Substitutions in a minibinder against the flagellar protein FlbT

Our target is FlbT from Alphaproteobacteria, possibly one domain of it, with this sequence: MSGLVISLKPNEKFLVNGALLVNGDKRSQICIPNDDTHVLRMSDALHPNDVNTPVKRVYYAVQMILSSDCKAEEMDKDVKAGLDALKAVFEGTPMQIPLEKAMLAFLKGRYYSVLYTLKSLLTIEEELLNRHRKNDPVTLTPKANSPQTNSPQTNSMTRELETARSA

Our starting design is a minibinder of 71 residues: NEYAELLLEVRLAILLGEFAREMAGENGPAGKSAEEIFKDFTPYVLERMKEVLKDDPEELKEYEEKLAKYA

Predicted starting complex, target first:
């Protein structure tokens, strides 16, 4: 089925078109057939103080659209320019095709799909920028679901999107 | 291959340098500035360039000049 399929943990907070929703006490799954719906999980929200790399800049711009903090037309120029720059950096790598698909999704207003692609790039960028310290091979896979464990303050900084304590 | 890996690293360093210049000292209390990340990453990339491009001094000079713009 096309559309957005969202698996939710108990009590998980997320935004749908700017409205804050809180899942109930049990794990659940919803399907949103309109794949241009603006969905943002609070756990995926990047704190503005952490926006210190090129991938994070583009990620945060898309996040602002999905959270309804900015209208799409306010951010479209920056997102397009950012995606074009990332396509140039990752040309000839396994991320080339995912980024081409993300550009198509962007042009169709499917910003959740764009954010999902950028989420995998956050991990790749972190590994690349720190490879001289870890001496690890670069992982250039499009599988974006791996935990982003390289930022020490990710979850504490998403609280700006919650006006009350998370449950 | 080694050349493809270098190209990715060089392109990222250049983009990071451009971003750091645009952000000029902006960061939150929780993390490094883009400038700090650029200054940490770029020496590694420059050393890799010298190894991988040792037989192509014209290309090496080109990338050195591009990175120096943001130093």
């Amino acid at each position: 089925m096309s559309g957005l399929v969202i698996s939710l943990k108990p009590n998980e907070k997320f935004l749908v078109n700017g409205a804050l929703l809180v899942n109930g006490d049990k794990r659940s799954q919803i399907c949103i057939p309109n794949d241009d719906t603006h969905v943002l999980r609070m756990s995926d929200a990047l704190h503005p103080n952490d926006v210190n790399t090129p991938v994070k800049r583009v990620y945060y711009a898309v996040q602002m659209i999905l959270s309804s903090d900015c209208k799409a037309e306010e951010m479209d120029k920056d997102v397009k320019a950012g995606l074009d720059a990332l396509k140039a950096v990752f040309e000839g790598t396994p991320m080339q095709i995912p980024l081409e698909k993300a550009m198509l999704a962007f042009l169709k207003g499917r910003y959740y799909s764009v954010l999902y692609t950028l989420k995998s790039l956050l991990t790749i960028e972190e590994e690349l920028l720190n490879r001289h310290r870890k001496n690890d091979p670069v992982t250039l896979t499009p599988k974006a679901n791996s935990p982003q464990t390289n930022s020490p303050q990710t979850n504490s900084m998403t609280r700006e999107l919650e006006t009350a304590r998370s449950a | 291959n080694e050349y493809a890996e270098l190209l990715l690293e060089v392109r990222l360093a250049i983009l990071l340098g451009e971003f750091a210049r645009e952000m000029a000292g902006e960061n939150g209390p929780a993390g490094k500035s883009a400038e700090e990340i650029f200054k940490d990453f770029t020496p590694y990339v420059l050393e890799r360039m010298k190894e991988v491009l040792k037989d192509d001094p014209e290309e090496l000079k080109e990338y050195e000049e591009k990175l120096a713009k943001y130093a």

The site is mostly helical. The target offers nonpolar side chains, including Pro54, Val89, Leu128 and Leu129, along with polar ones such as Asn52, Arg57, Arg131, His132 and Arg133. The binder meets them with two helices, the first running through Leu8, Leu12, Leu15 and Phe19, the second through Ile37, Asp40, Phe41 and Tyr44.

All the effects we discuss are computed from the interfaces of predicted structures, and none is measured. Each round makes one substitution in the baseline, the best design up to that point.

We begin with F41T, which the model finds much less likely to bind. In the binder's second helix, Phe41 rests against the target's Leu128 and Leu129. With threonine there, the binder cannot be placed with confidence. A small, partly polar side chain probably leaves those leucines poorly covered.

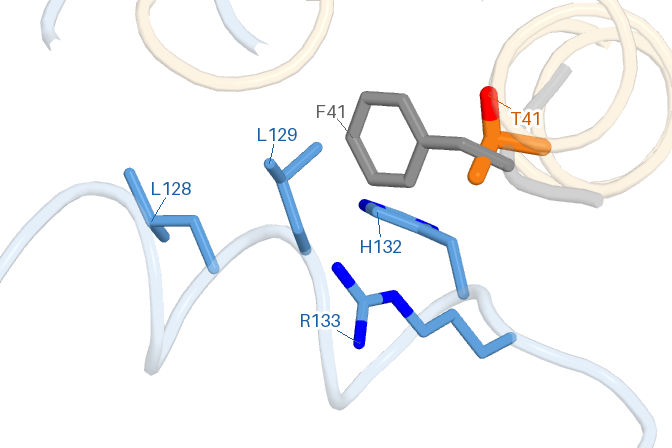
F41T beside the target's Leu128, Leu129, His132 and Arg133, with the old side chain gray, the new one orange and target residues blue. Dashes in these pictures mark polar contacts in a single prediction; a bond that most other predictions lack is treated as absent in the text.

Round two is L15I, and the predicted chance of binding drops sharply. Leu15, in the binder's first helix, fits among the target's Pro54, Ala85 and Val89, while the variant has no reliable placement. Isoleucine is just as large and greasy but branches nearer the backbone, so shape seems to matter here.

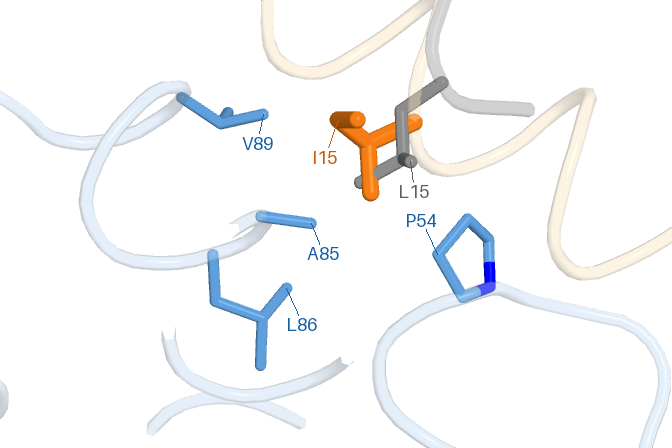
L15I laid onto the earlier pose, with the target's Pro54, Ala85, Leu86 and Val89.

With A34K, the design is far less likely to bind, by the model. The binder's Ala34, in the second helix, only grazes the target's Asn52, yet lysine leaves the whole arrangement uncertain. There may be too little room for a long, charged side chain.

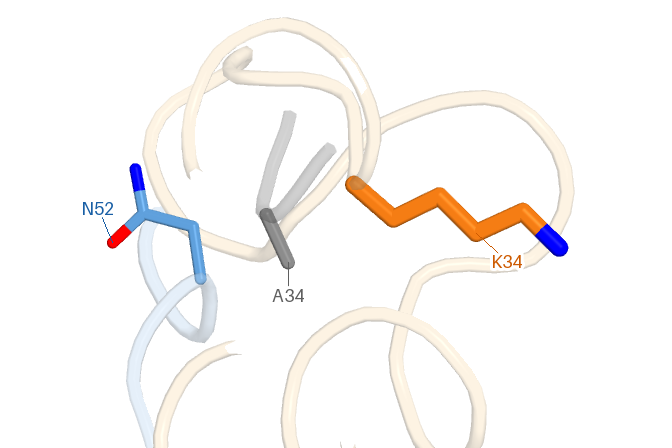
A34K laid onto the earlier pose, next to the target's Asn52.

Next comes F19T, which the model rates as more likely to bind. In the first helix, Phe19 spreads across the target's Asn52, Thr53, Pro54 and Arg57. Threonine keeps only Pro54 and Arg57, but the binder's Met23 now leans on Arg57 too, and its Glu26 forms a salt bridge with that arginine. Removing the ring may let this end of the helix settle more closely. Thr19 goes into the baseline.

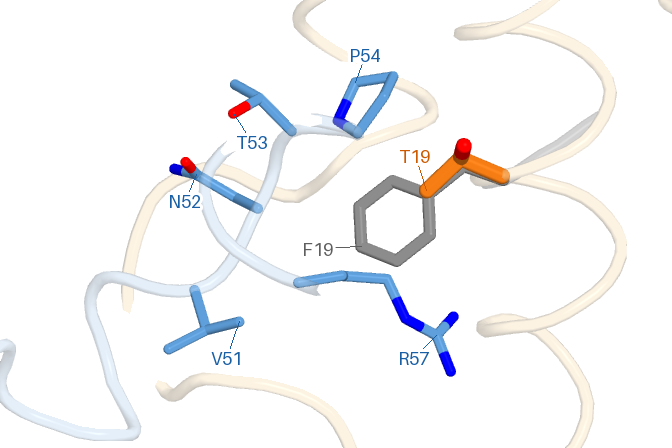
F19T with the target's Val51, Asn52, Thr53, Pro54 and Arg57.

R11F makes binding much less likely in the prediction. Arg11, in the binder's first helix, lies against the target's Val89 and hydrogen bonds to the backbone of Glu91. The variant takes a different pose, where phenylalanine has no consistent partner. A ring can supply nonpolar surface, but presumably cannot replace arginine's flexible reach and polar tip.

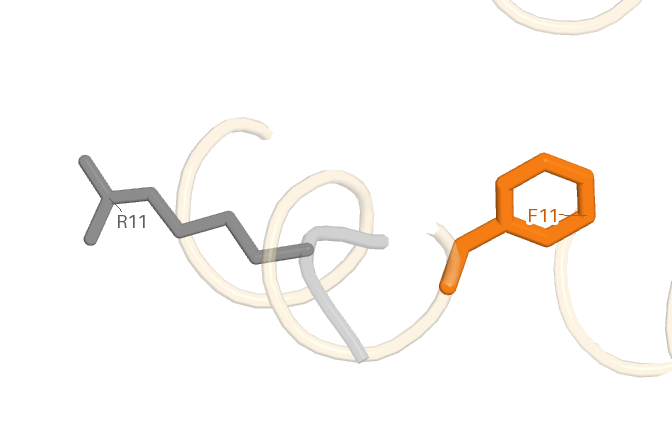
R11F, with the old binder laid onto the new pose and no target residue near enough to draw.

In round six we have L8M, far less likely to bind according to the model. The binder's Leu8, in the first helix, touches the target's Val89, Phe90, Thr93 and Leu128, and methionine keeps all but Val89. Elsewhere, the binder's Arg11 loses its hydrogen bond and Glu26 its salt bridge. Its Asp40 gains contact with the target's His132, but its Arg48 comes near the like-charged Arg131 of the target. Leucine's fork may be what seats the helix.

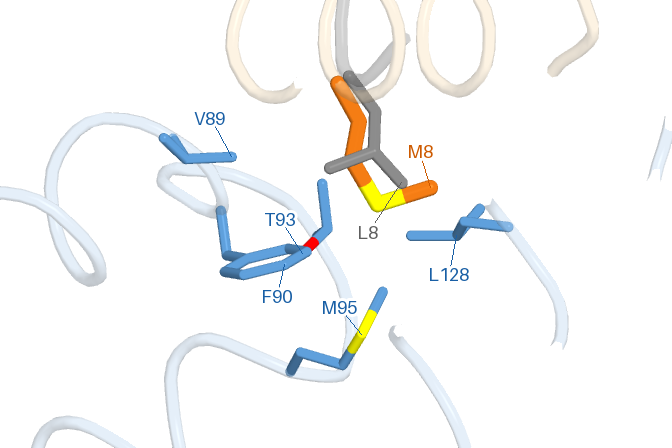
L8M among the target's Val89, Phe90, Thr93, Met95 and Leu128.

For R11G, the modelled likelihood of binding falls steeply. Glycine has no side chain to reach the target's Val89 or Glu91, it tends to loosen helices, and no dependable pose emerges. Taken with phenylalanine, this suggests that arginine's combination of length and polarity suits the position.

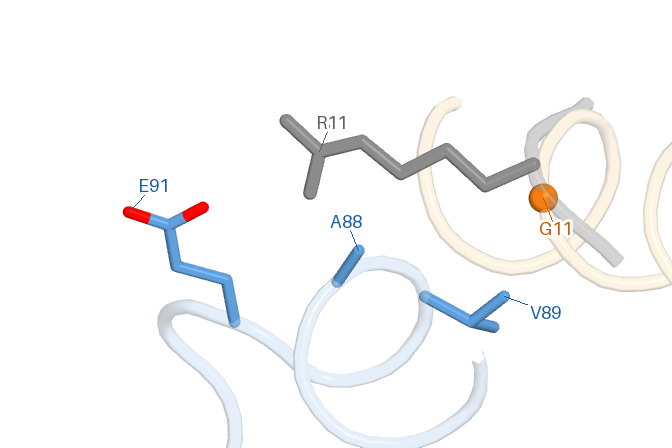
R11G laid onto the earlier pose, with the target's Ala88, Val89 and Glu91.

L16A gives a design that is more likely to bind, by the model. Leu16, in the first helix, touches the target's Pro54, and alanine still does. The differences appear in the binder's second helix, where Ser33 now hydrogen bonds to the target's Asn52 and Ala34 settles against it. The binder's Lys32 gives up a backbone hydrogen bond to Asn52, but also escapes the like charge of the target's Arg133. Less bulk plausibly lets that helix sit more comfortably. The baseline now carries Thr19 and Ala16.

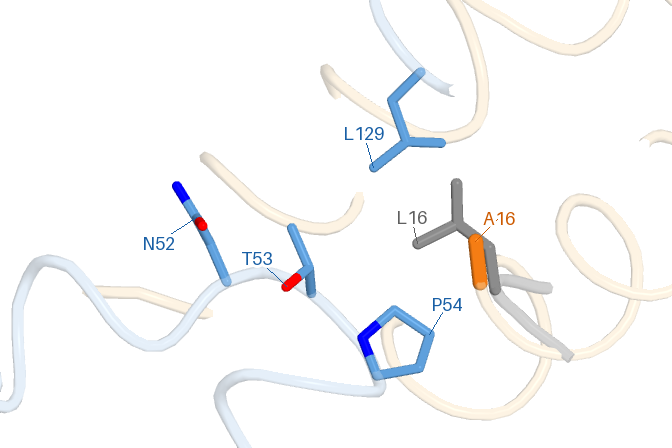
L16A with the target's Asn52, Thr53, Pro54 and Leu129.

Round nine, L15A, leaves the design much less likely to bind in the model. Leu15 spans the target's Pro54, Ala85 and Val89, and with alanine the binder finds no convincing position. Since isoleucine also fares badly, this spot appears to need both leucine's volume and its shape.

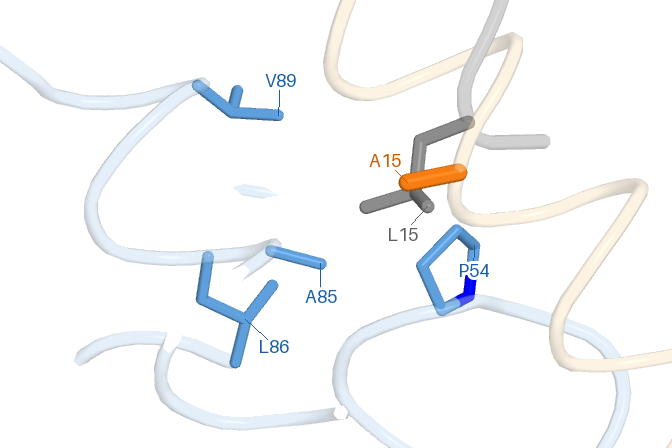
L15A laid onto the earlier pose, with the target's Pro54, Ala85, Leu86 and Val89.

The model judges N1S far less likely to bind. Asn1 sits in a loop at the very beginning of the binder and has no lasting contact with the target, yet the serine variant cannot be placed reliably. The contacts do not explain this result.

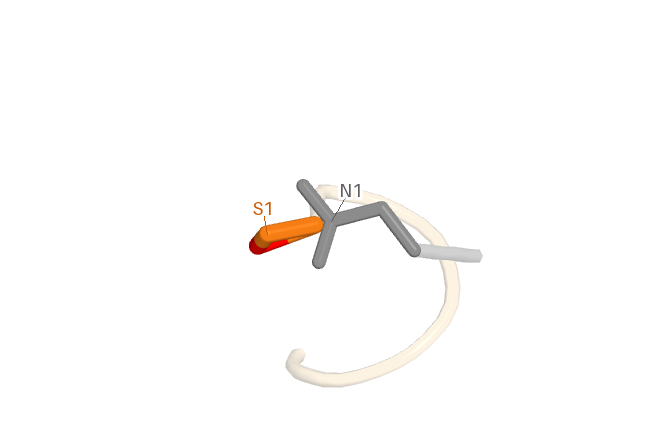
N1S, with no target residue close enough to be drawn.

Now I37R, for which binding is predicted to be much less likely. In the binder's second helix, Ile37 touches the target's Asn52 and Leu129. Arginine keeps Asn52 and forms a salt bridge with the target's Glu126, but leaves Leu129 and approaches the positive Lys56. The pose shifts, parting the binder's Ala30 from the target's Asn49 and costing the binder's Asp40 a hydrogen bond to His132 and a salt bridge with Arg133. The new charge pair apparently cannot repay the lost fit.

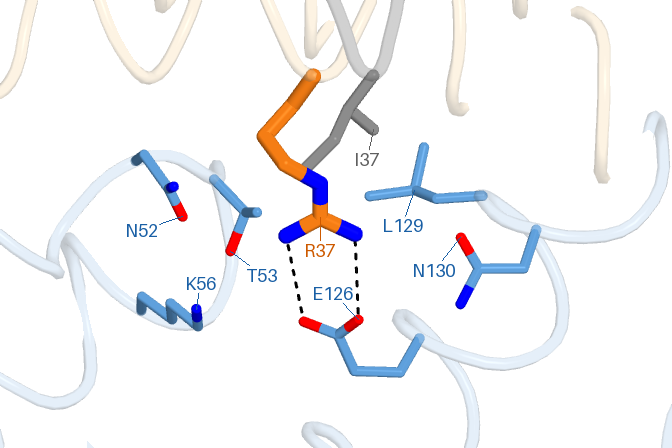
I37R with the target's Asn52, Thr53, Lys56, Glu126, Leu129 and Asn130.

D40F, by the model, is far less likely to bind. Asp40, in the binder's second helix, hydrogen bonds to the target's His132 through both backbone and side-chain contacts and pairs with its Arg133. Phenylalanine offers neither charge nor a polar side chain, which may be why the placement becomes uncertain.

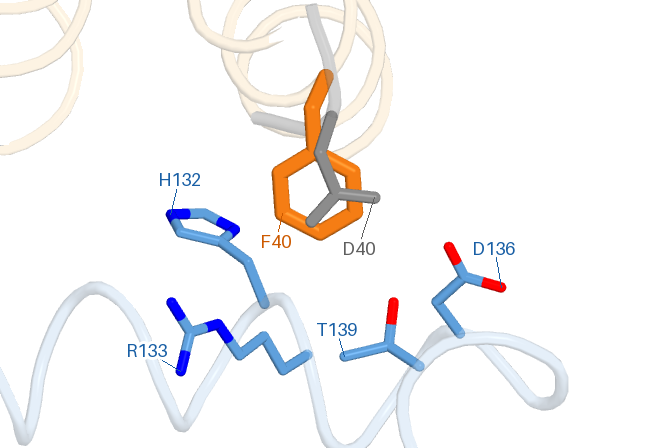
D40F near the target's His132, Arg133, Asp136 and Thr139.

Round thirteen brings F41M and a large fall in the predicted likelihood of binding. Methionine is nonpolar and fairly big, yet, like threonine, it yields no trustworthy pose. The target's Leu128 and Leu129 seem to want the broad, rigid face of the binder's phenylalanine.

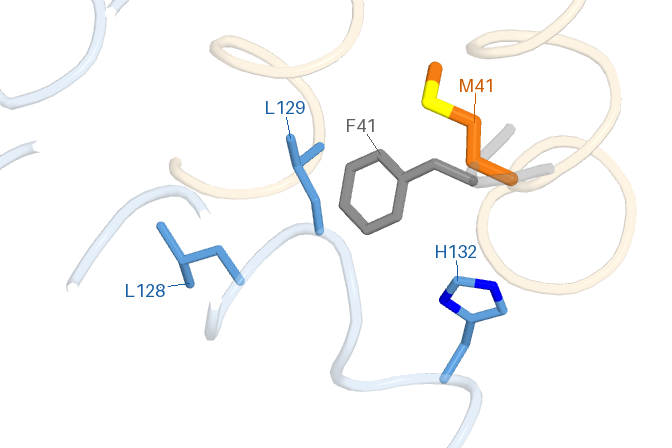
F41M laid onto the earlier pose, with the target's Leu128, Leu129 and His132.

With P29A, the model again sees binding as much less likely. Pro29, in the loop between the binder's first two helices, touches the target's Asn49, whereas alanine makes no stable contact. The binder's Ala30 also leaves Asn49 and its Asp40 loses a hydrogen bond to His132, though its Met23 gains the target's Asn52. Proline's stiffness may hold the turn that positions the second helix.

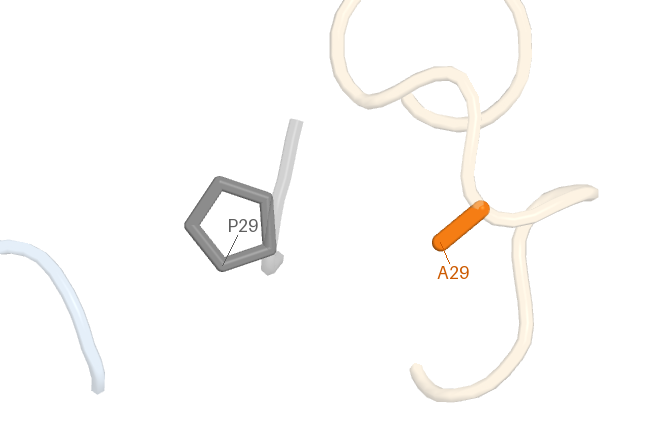
P29A, with the old binder laid onto the new pose and no target residue within drawing range.

M23D comes out far less likely to bind in the prediction. Met23, in the binder's first helix, lies along the target's Arg57. We might expect aspartate to attract that arginine, but the variant has no well-defined pose. The useful contact is probably a nonpolar one, along arginine's carbon chain.

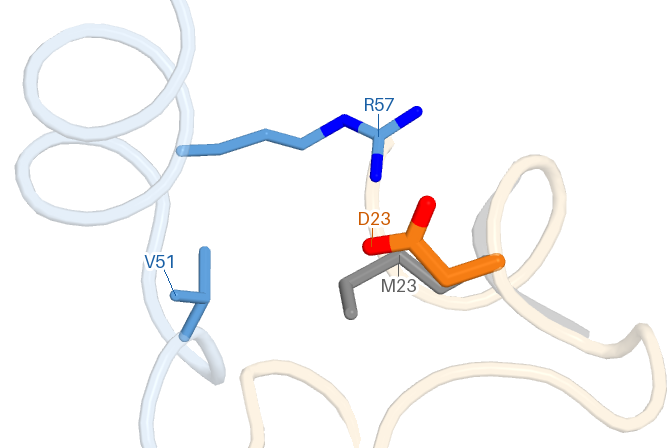
M23D laid onto the earlier pose, with the target's Val51 and Arg57.

For I37F, the computed prospects of binding are much poorer. The ring keeps the target's Leu129 and reaches His132, but lets go of Asn52, and the pose moves. The binder's Leu12, Ala16 and Thr19 pick up the target's Val89, Leu129 and Thr53 respectively, while its Glu26, Ala30 and Ser33 lose their links to Arg57, Asn49 and Asn52. Both arginine and phenylalanine displace the binder, suggesting that this space suits something compact.

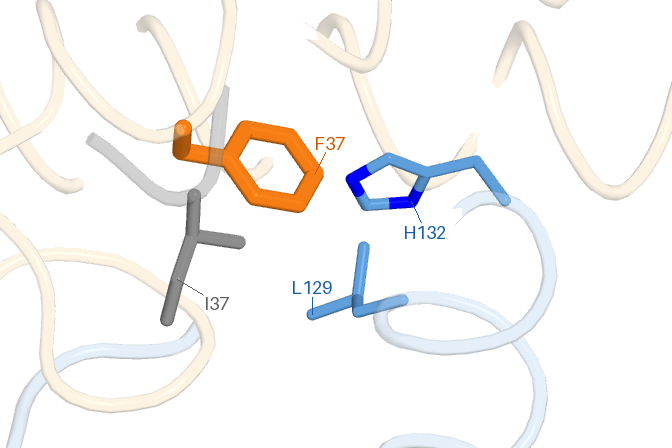
I37F, with the old binder laid onto the new pose, beside the target's Leu129 and His132.

Round seventeen is M23Q, much less likely to bind by the model. Glutamine is about as long as methionine, but it trades the contact with the target's Arg57 for a hydrogen bond to the backbone of Val51. As with aspartate, a polar group seems a poor exchange for nonpolar cover.

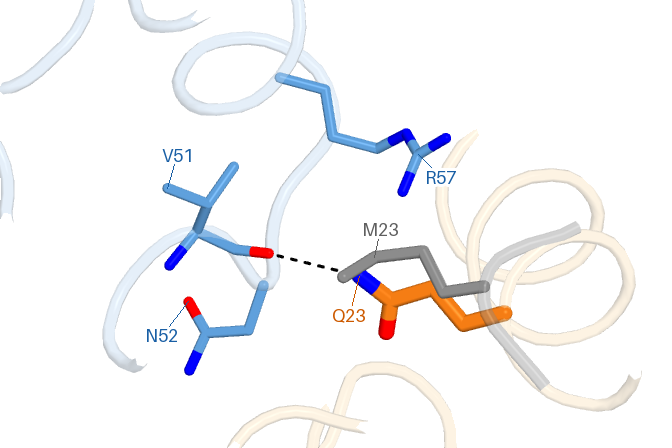
M23Q with the target's Val51, Asn52 and Arg57.

D40E sharply lowers the modelled chance of binding. Glutamate keeps the negative charge with which Asp40 meets the target's His132 and Arg133, yet the binder's position becomes doubtful. One extra carbon may carry the acid past its partners.

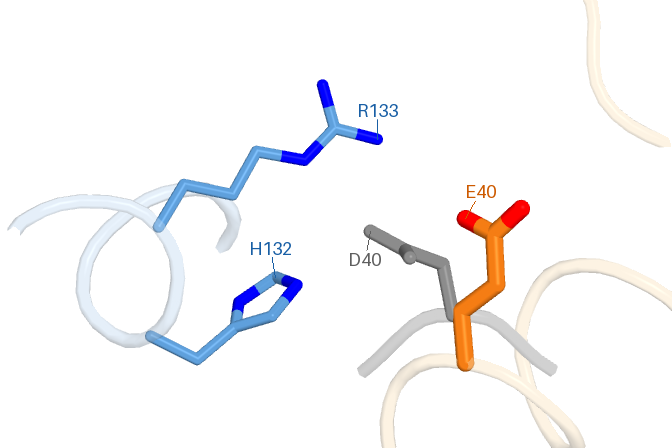
D40E laid onto the earlier pose, with the target's His132 and Arg133.

With D40T, the design is predicted to be far less likely to bind. Threonine still touches the target's His132, but the hydrogen bonds and the salt bridge with Arg133 are gone, and the pose shifts. Together, phenylalanine, glutamate and threonine suggest that this position needs both a negative charge and a short reach.

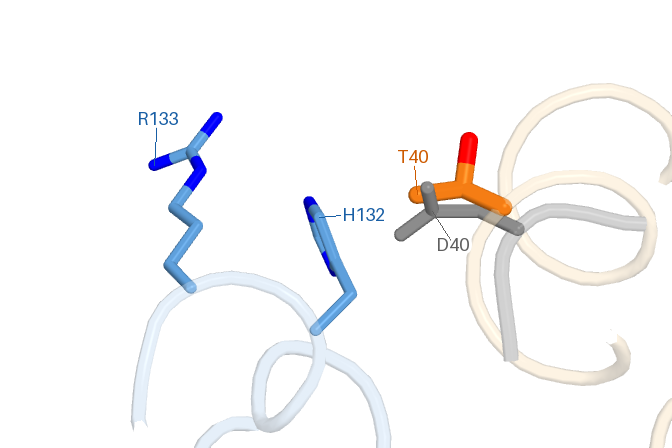
D40T beside the target's His132 and Arg133.

The best design overall is therefore the one from round eight, carrying F19T and L16A. By the model it is far more likely to bind than the starting design, and its interface is predicted with confidence. Here is its sequence: NEYAELLLEVRLAILAGETAREMAGENGPAGKSAEEIFKDFTPYVLERMKEVLKDDPEELKEYEEKLAKYA

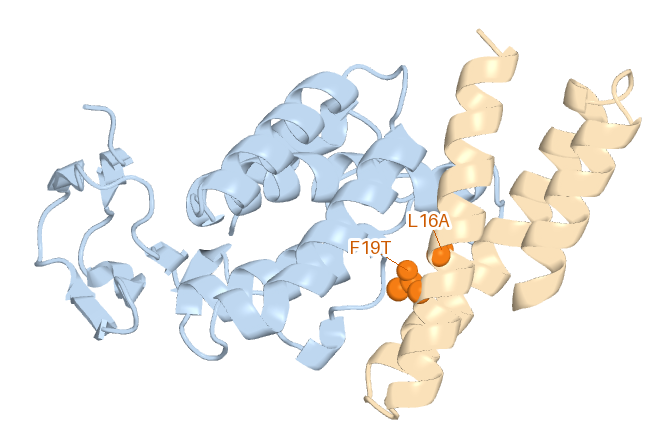
The final complex, with the target pale blue, the binder pale orange and the side chains that differ from the start shown as orange spheres.

So what does this target want from a binder? The predictions favor a closely fitted nonpolar center: leucine at binder position 8 against the target's Val89, Phe90 and Leu128, leucine at 15 among Pro54, Ala85 and Val89, compact isoleucine at 37 on Leu129, and phenylalanine at 41 over Leu128 and Leu129. Near the target's Pro54 and Asn52 they favor small side chains, with alanine at binder positions 16 and 34 and threonine at 19.

Around that center, they favor arginine at binder position 11 beside the target's Val89, methionine at 23 along Arg57, proline at 29 by Asn49, and aspartate at 40 facing His132 and Arg133. The binder's Glu9, Glu22 and Glu26 pair with the target's arginines, and its Leu12, Ser33 and Tyr44 add further contacts, though none of these is varied here.

The predictions argue against bulk at binder positions 16, 19, 34 and 37, and against polar replacements at 23. They also warn against assuming that similar side chains are interchangeable, since L8M, L15I and D40E all keep the broad chemistry and all make binding much less likely in the model.